# Designing a minibinder against recombination endonuclease VII

The target was recombination endonuclease VII from Streptomyces.

Target sequence: MTARAGIPACWSWSPELPTEDDARRRFWEGLGDVSGYSASTLELLERAADLTCDADEERLRVWQAGRCAICGETDRRMYCDHDHATGLVRGWLCVSCNTREGVAVGPAGTLFAAYRERPPTAILGLRIRYRDPLTRRYAASEPPRGDGWDVTADLTRQRPEETSSAH

Starting binder: PSFEEAASNDISEEEQDEFFEEALEEGEGTVDLDDPLRLTVRIVEEDEDGIVTLHYELYKIVDGEPVYVLSFPLERPIEELRR

In silico complex, binder last:
Amino acid sequence: MTARAGIPACWSWSPELPTEDDARRRFWEGLGDVSGYSASTLELLERAADLTCDADEERLRVWQAGRCAICGETDRRMYCDHDHATGLVRGWLCVSCNTREGVAVGPAGTLFAAYRERPPTAILGLRIRYRDPLTRRYAASEPPRGDGWDVTADLTRQRPEETSSAH
Amino acid sequence: PSFEEAASNDISEEEQDEFFEEALEEGEGTVDLDDPLRLTVRIVEEDEDGIVTLHYELYKIVDGEPVYVLSFPLERPIEELRR
């Protein structure tokens, strides 16, 4: 489902955060017929679910159900988008929307500006620190606190030094 | 039991050693569980105390193609990967 009239697709989705039980159900449904698995494999699968299905990141994935947060399309690889100023995850985007969001310019009210103002994590009330898949480090910014004290501004002043380090 | 204990019951010690050695040397370890399940692991971070974050992914092989099921992180001392 593509976005229309400058409205991100995710704004039309239910704002209810999936529970751990919802995520666990999706996990078992995704496995399909498990009657042929050994008891040891079933135990391993249950322990994997224990590690995954309570996490906010997985509940966000379940909520998006493989859909791009902006265009709603499901048939592409998804990329985790984050706010560079805060280091917080916004949502999952297809490659086209991820690229366009990263370079988009325009006035308030454009599709990408609307997404940034109210992304999936804002809709769901989640605060997820982004971890760069290549460097494996948390983003340099701390989560916003909503009161105007911006630790990110302090870290940003130091971040060019840390970013330029050779180690 | 923990995930690690359950894995030890399902994956032989030799297979686990190869699994983690592949992750350390090739960037990703792979092991087959009960057909059609496949598990992979990558080392995605090591902190200053030698604790690594492992990123596991579980797949189901359908018609020869891996279909993603779930993923999760675990933290372990790196020396435990080098049994």
């Amino acid at each position: 489902m593509t976005a229309r009239a400058g409205i991100p697709a995710c704004w039309s989705w239910s704002p209810e955060l999936p529970t751990e039980d919802d995520a666990r159900r999706r996990f078992w449904e995704g496995l399909g017929d498990v009657s042929g698995y050994s008891a040891s494999t079933l135990e391993l699968l249950e322990r994997a679910a224990d590690l995954t299905c309570d996490a906010d990141e997985e509940r966000l994935r379940v909520w998006q159900a493989g859909r791009c947060a902006i265009c709603g399309e499901t048939d592409r690889r998804m990329y985790c988008d984050h706010d560079h100023a805060t280091g917080l995850v916004r949502g999952w985007l297809c490659v086209s929307c991820n690229t366009r969001e990263g370079v988009a310019v325009g006035p308030a009210g454009t599709l990408f500006a609307a997404y940034r103002e109210r992304p999936p994590t804002a809709i769901l009330g989640l605060r997820i620190r982004y971890r760069d898949p290549l460097t494996r480090r948390y983003a340099a910014s701390e989560p916003p606190r909503g009161d105007g004290w911006d630790v990110t501004a302090d870290l940003t002043r130091q971040r060019p030094e840390e970013t330029s380090s050779a180690h | 039991p923990s995930f690690e204990e359950a894995a030890s019951n399902d994956i032989s010690e030799e297979e686990q050693d190869e699994f983690f050695e592949e992750a350390l040397e090739e960037g990703e370890g792979t092991v087959d569980l009960d057909d059609p399940l496949r598990l992979t692991v990558r080392i995605v971070e090591e902190d200053e105390d030698g604790i690594v974050t492992l990123h596991y992914e579980l797949y189901k092989i359908v018609d020869g193609e891996p279909v993603y099921v779930l993923s999760f992180p675990l933290e372990r001392p790196i020396e435990e990967l080098r049994r």

All structures and binding outcomes described here were computed by a model, and none was measured experimentally.

## Strands 1 and 2

Round 1 tested Asp34Glu in binder strand 1, and predicted binding was unchanged. Aspartate had hydrogen-bonded to target Ser38 and Thr41. The longer glutamate kept those bonds and added packing against target Tyr37 and Ser38, without evident benefit. The starting design remained the baseline, the best design so far.

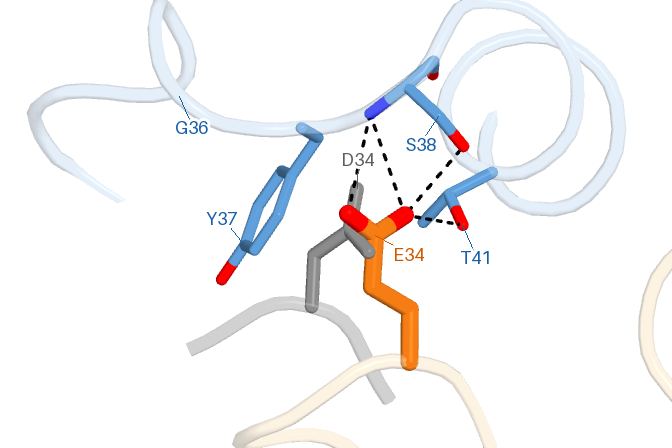
Asp34Glu beside target Tyr37, Ser38 and Thr41, with the old side chain gray, the new one orange and target residues blue. Dashes in these pictures mark polar contacts in a single prediction; only those that persist from model to model count as bonds in the text.

In round 2, Arg42Tyr in strand 2 improved predicted binding. Arginine had only grazed target Arg136, whereas tyrosine lay against target Arg131 and Arg136 and hydrogen-bonded to Arg131. Binder Gly27 and Glu28 also engaged Arg136, while binder Val44 left it. A neutral ring probably suited this arginine-rich patch better than another positive charge. Tyr42 joined the baseline.

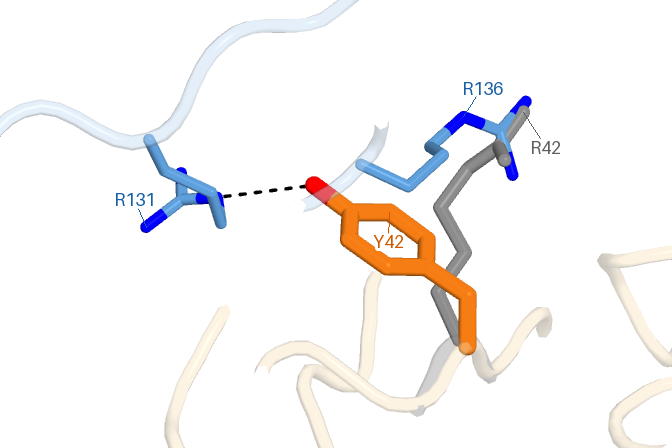
Arg42Tyr with target Arg131 and Arg136, the old binder overlaid on the new pose.

## Helix 1 and the neighboring strands

Round 3 introduced Phe3His in helix 1, and the modelled interface deteriorated. Phenylalanine had rested on a target helix at Leu44, Arg47, Ala48 and Leu51. Histidine found no lasting contact, and the binder shifted position. The smaller, more polar ring seemed a poor match for this largely nonpolar surface, and Phe3 stayed.

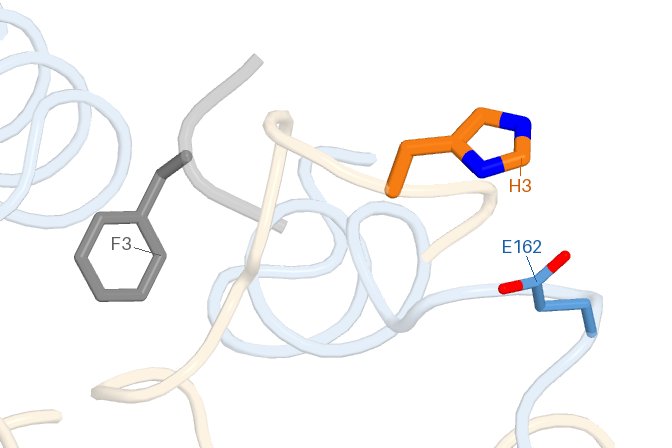
Phe3His with target Glu162, the old binder overlaid on the new pose.

Round 4 paired Phe3Ser with Leu74Asp in strand 4, and predicted binding was greatly reduced. Serine lost the ring's packing, and the binder again moved. Asp74 still touched target Leu51, but put a charge against a hydrophobic side chain. Either mutation could have been costly, and neither was kept.

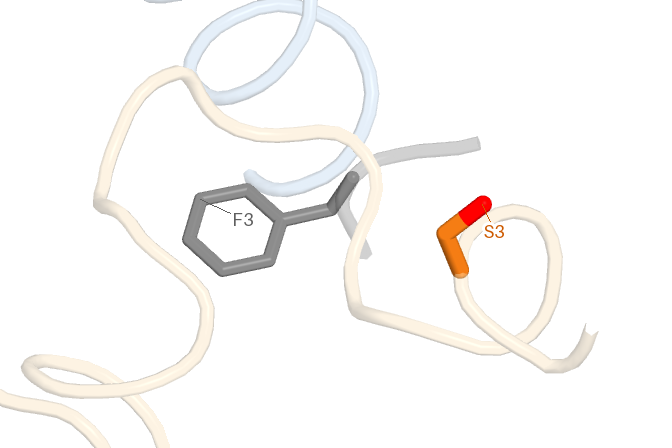
Phe3Ser, with the old binder overlaid on the new pose and no target residue near enough to draw.

Ile43Val in strand 2 and Phe72Tyr in strand 4, tested in round 5, were computed to be strongly unfavorable. Phe72 had covered target Ala48 and Leu51, but tyrosine held only Leu51, perhaps because its hydroxyl fitted poorly. Valine lost isoleucine's faint contact with target Arg136, and binder Tyr42 lost its hydrogen bond to target Arg131. The baseline stood.

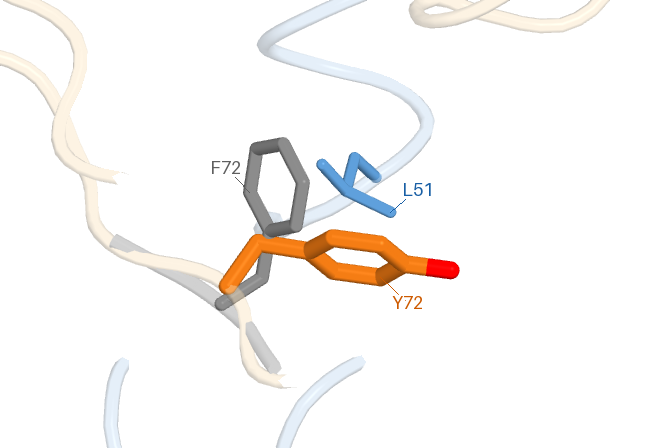
Phe72Tyr with target Leu51, the old binder overlaid on the new pose.

Round 6 combined Asp10Val in helix 1 with Asp34Glu, and the modelled interface improved. Valine traded a hydrogen bond to target Ser40 for packing against Ser40 and Leu44, plausibly extending the hydrophobic contact. In this baseline Asp34 had bonded only to target Thr41, while glutamate also bonded to target Ser38 and leaned on Tyr37. Round 1 hinted that valine mattered more, but valine was never tested alone. Both mutations were carried forward.

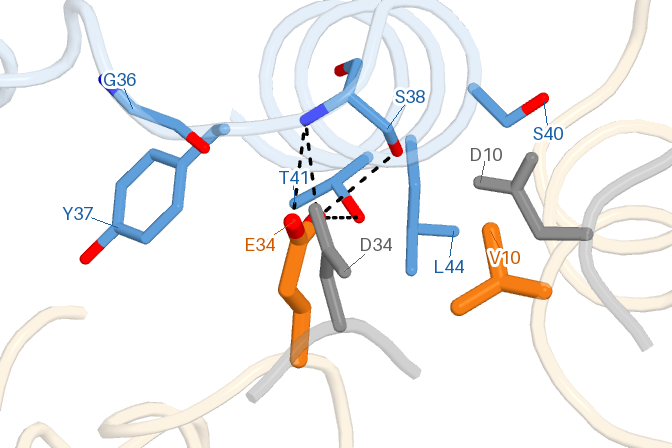
Asp10Val and Asp34Glu among target Tyr37, Ser38, Ser40, Thr41 and Leu44.

In round 7, Phe3His with the loop mutation Glu48Asp made the design much less likely to bind, by the model. Histidine now reached target Arg47 and Leu51 but missed Leu44 and Ala48. Binder position 48 had no stable contact with either side chain. Together with round 3, this suggested that losing phenylalanine was the main cost. The pair was dropped.

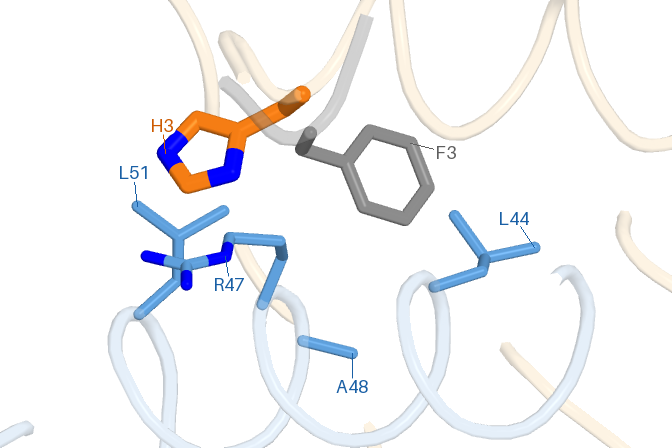
Phe3His beside target Leu44, Arg47, Ala48 and Leu51.

## Loops and the edges of the interface

Round 8 tried Asp35Val in a loop and Ile43Trp in strand 2, which together reduced predicted binding. Binder position 35 only brushed target Tyr37, before and after. Isoleucine had skimmed target Arg136 and Arg137, whereas tryptophan settled against Arg131. Binder Val44 lost its packing with target Arg131 and Tyr138, and binder Glu28 its salt bridge to target Arg136. The bulky ring may have displaced its neighbors, and neither mutation was retained.

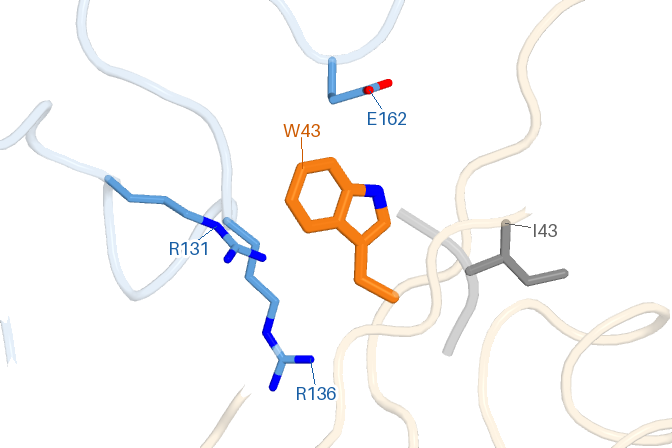
Ile43Trp with target Arg131, Arg136 and Glu162, the old binder overlaid on the new pose.

With Asp49Ser in a loop and Tyr68His in strand 4, round 9 left predicted binding essentially unchanged. Binder position 49 engaged nothing consistently. Tyr68 had hydrogen-bonded to target Glu58 and Arg61, while histidine scarcely reached Arg61, so those bonds appeared dispensable. The baseline stayed as it was.

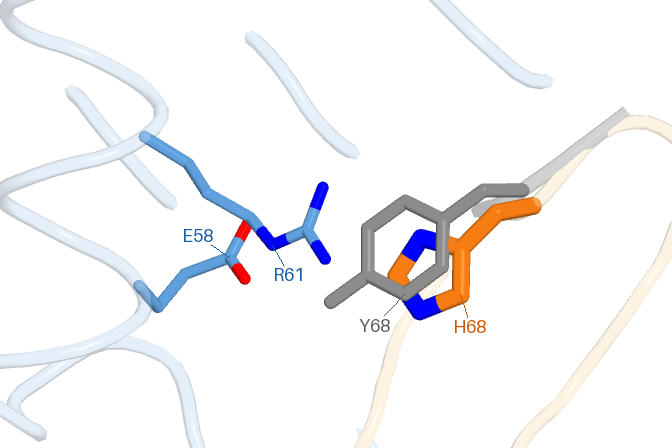
Tyr68His beside target Glu58 and Arg61.

Round 10 made Asp49Thr and, in strand 3, Gly50Ser, a pair computed to be unfavorable. Neither position held the target before or after, so direct contacts did not explain the result. Binder Val44 and Glu45 lost contact with target Tyr138, and Glu45 lost its salt bridge to target Arg129, possibly through a change in backbone shape. Both mutations were discarded.

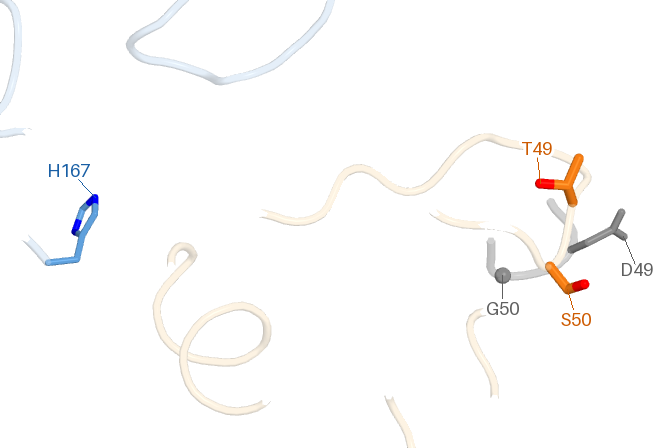
Asp49Thr and Gly50Ser with target His167.

## Strand 4 and the target helices

Round 11 brought Ile43Pro in strand 2 and Leu70Gly in strand 4, and the design became more likely to bind, by the model. Proline, like isoleucine, only skirted target Arg136 and Arg137. Glycine gave up most of leucine's packing against target Phe27, Ala48 and Thr52, while binder Leu58 gained contact with Phe27. Removing bulk may have let the sheet settle differently, though the contributions could not be separated. Both mutations entered the baseline.

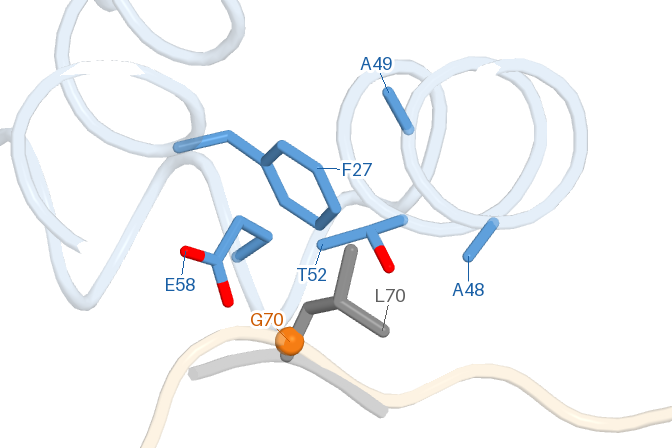
Leu70Gly among target Phe27, Ala48, Ala49, Thr52 and Glu58.

In round 12, Tyr68Trp and Phe72Asn, both in strand 4, sharply reduced predicted binding. Tryptophan still lay against target Glu58, but lost the hydrogen bond to it and the contact with target Arg61. The small, polar asparagine kept target Leu51 but lost Ala48, as tyrosine had in round 5. Binder Tyr42 also parted from target Arg131. The baseline held.

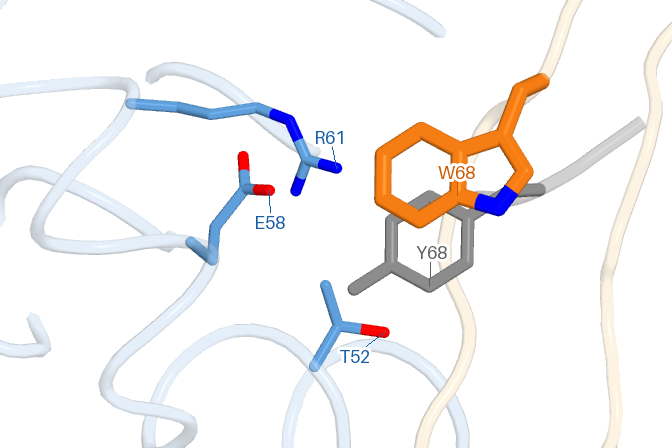
Tyr68Trp beside target Thr52, Glu58 and Arg61.

Round 13 tested Val10Ala with Phe72Leu, and the modelled interface deteriorated. Alanine retained target Leu44 but no longer reached Ser40. Leucine preserved contact with target Ala48 and Leu51, which might explain why the decline was milder than in rounds 5 and 12, although the partner mutations differed. Neither was adopted.

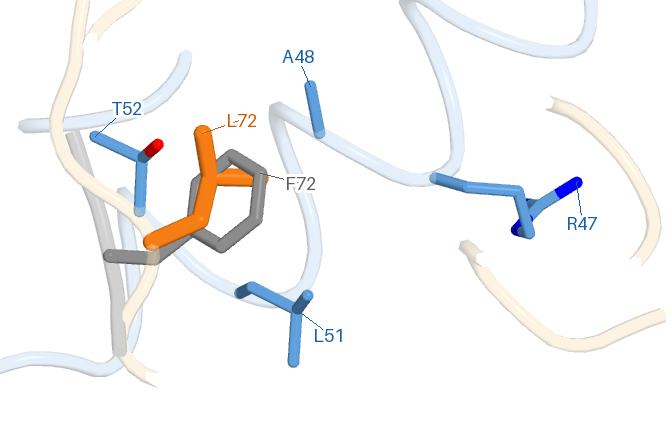
Phe72Leu among target Arg47, Ala48, Leu51 and Thr52.

## Across the face of the sheet

Round 14 placed Leu33His in strand 1 and Leu37Asp in strand 2, and the result was computed to be highly unfavorable. Leu33 had packed against target Leu44, and Leu37 against target Tyr37 and Leu45. The model could not place the variant reliably, so its contacts were unknown. Polar groups probably disrupted this hydrophobic cluster, and both leucines stayed.

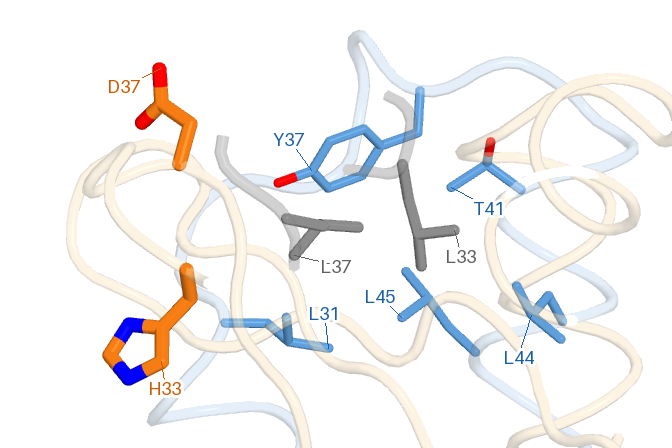
Leu33His and Leu37Asp overlaid on the earlier pose, with target Leu31, Tyr37, Thr41, Leu44 and Leu45.

After Glu46Lys in strand 2 and Phe72Arg in round 15, the modelled interface deteriorated severely. Binder position 46 made no persistent contact with either charge. Arg72 touched target Leu51 but not Ala48, and binder Leu74 lost its own hold on Leu51. A charged group was probably ill-suited to that nonpolar patch. The baseline was retained.

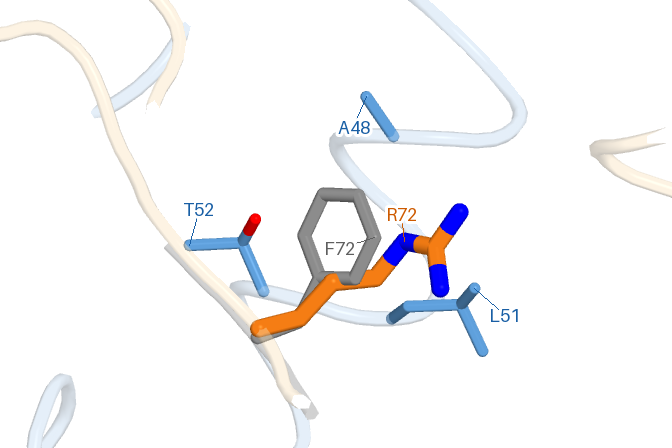
Phe72Arg beside target Ala48, Leu51 and Thr52.

Round 16 combined Glu34Leu in strand 1 with Ser71Leu in strand 4, and predicted binding was reduced. Leu34 could not replace glutamate's hydrogen bonds to target Ser38 and Thr41, and merely grazed target Tyr37. Binder position 71 lost its backbone hydrogen bond to target Thr52 and instead met target Arg131, while binder Tyr42 moved its hydrogen bond from Arg131 to Arg136. Either change could have contributed, and neither was kept.

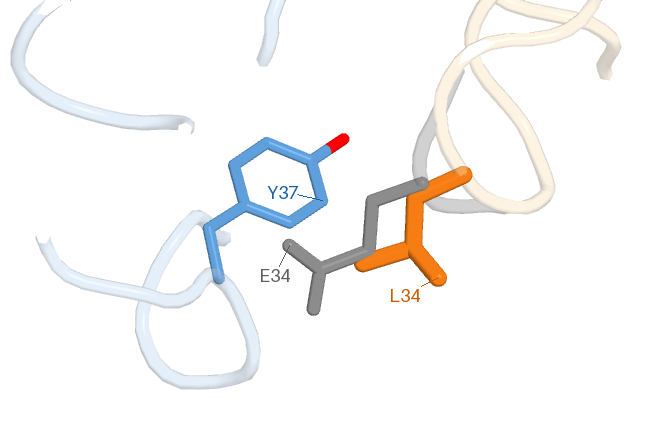
Glu34Leu with target Tyr37, the old binder overlaid on the new pose.

## The whole interface

The best design was that of round 11, carrying Asp10Val, Asp34Glu, Arg42Tyr, Ile43Pro and Leu70Gly. Its predicted binding was greatly improved over the start, and its interface was modelled with confidence.

Final binder: PSFEEAASNVISEEEQDEFFEEALEEGEGTVDLEDPLRLTVYPVEEDEDGIVTLHYELYKIVDGEPVYVGSFPLERPIEELRR

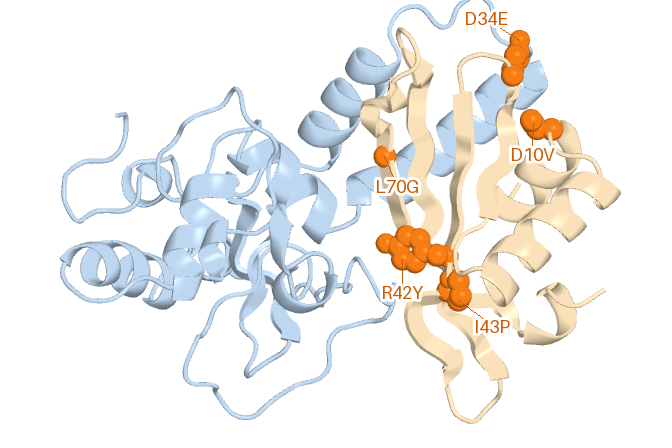
The final complex, with the target pale blue, the binder pale orange and side chains that differ from the start as orange spheres.

The predictions favored a hydrophobic face over target Leu44, Leu45, Ala48 and Leu51, formed by binder Phe3 and Phe72 with Val10, Leu33, Leu37 and Leu74. The evidence was cleanest for Phe3, since the others were changed only in pairs. Around that face, they favored tyrosine at binder position 42 against target Arg131 and Arg136, and a hydrogen-bonding carboxylate at binder position 34 beside target Ser38 and Thr41. Binder Pro43 and Gly70 were favored together, while binder position 68 tolerated histidine.

By the model, the main thing to avoid was polar or charged substitution in the hydrophobic face, especially where it left target Ala48 without its phenylalanine contacts. Variants that put new bulk against target Arg131 from binder position 43 or 71 were also disfavored, though each carried a second mutation.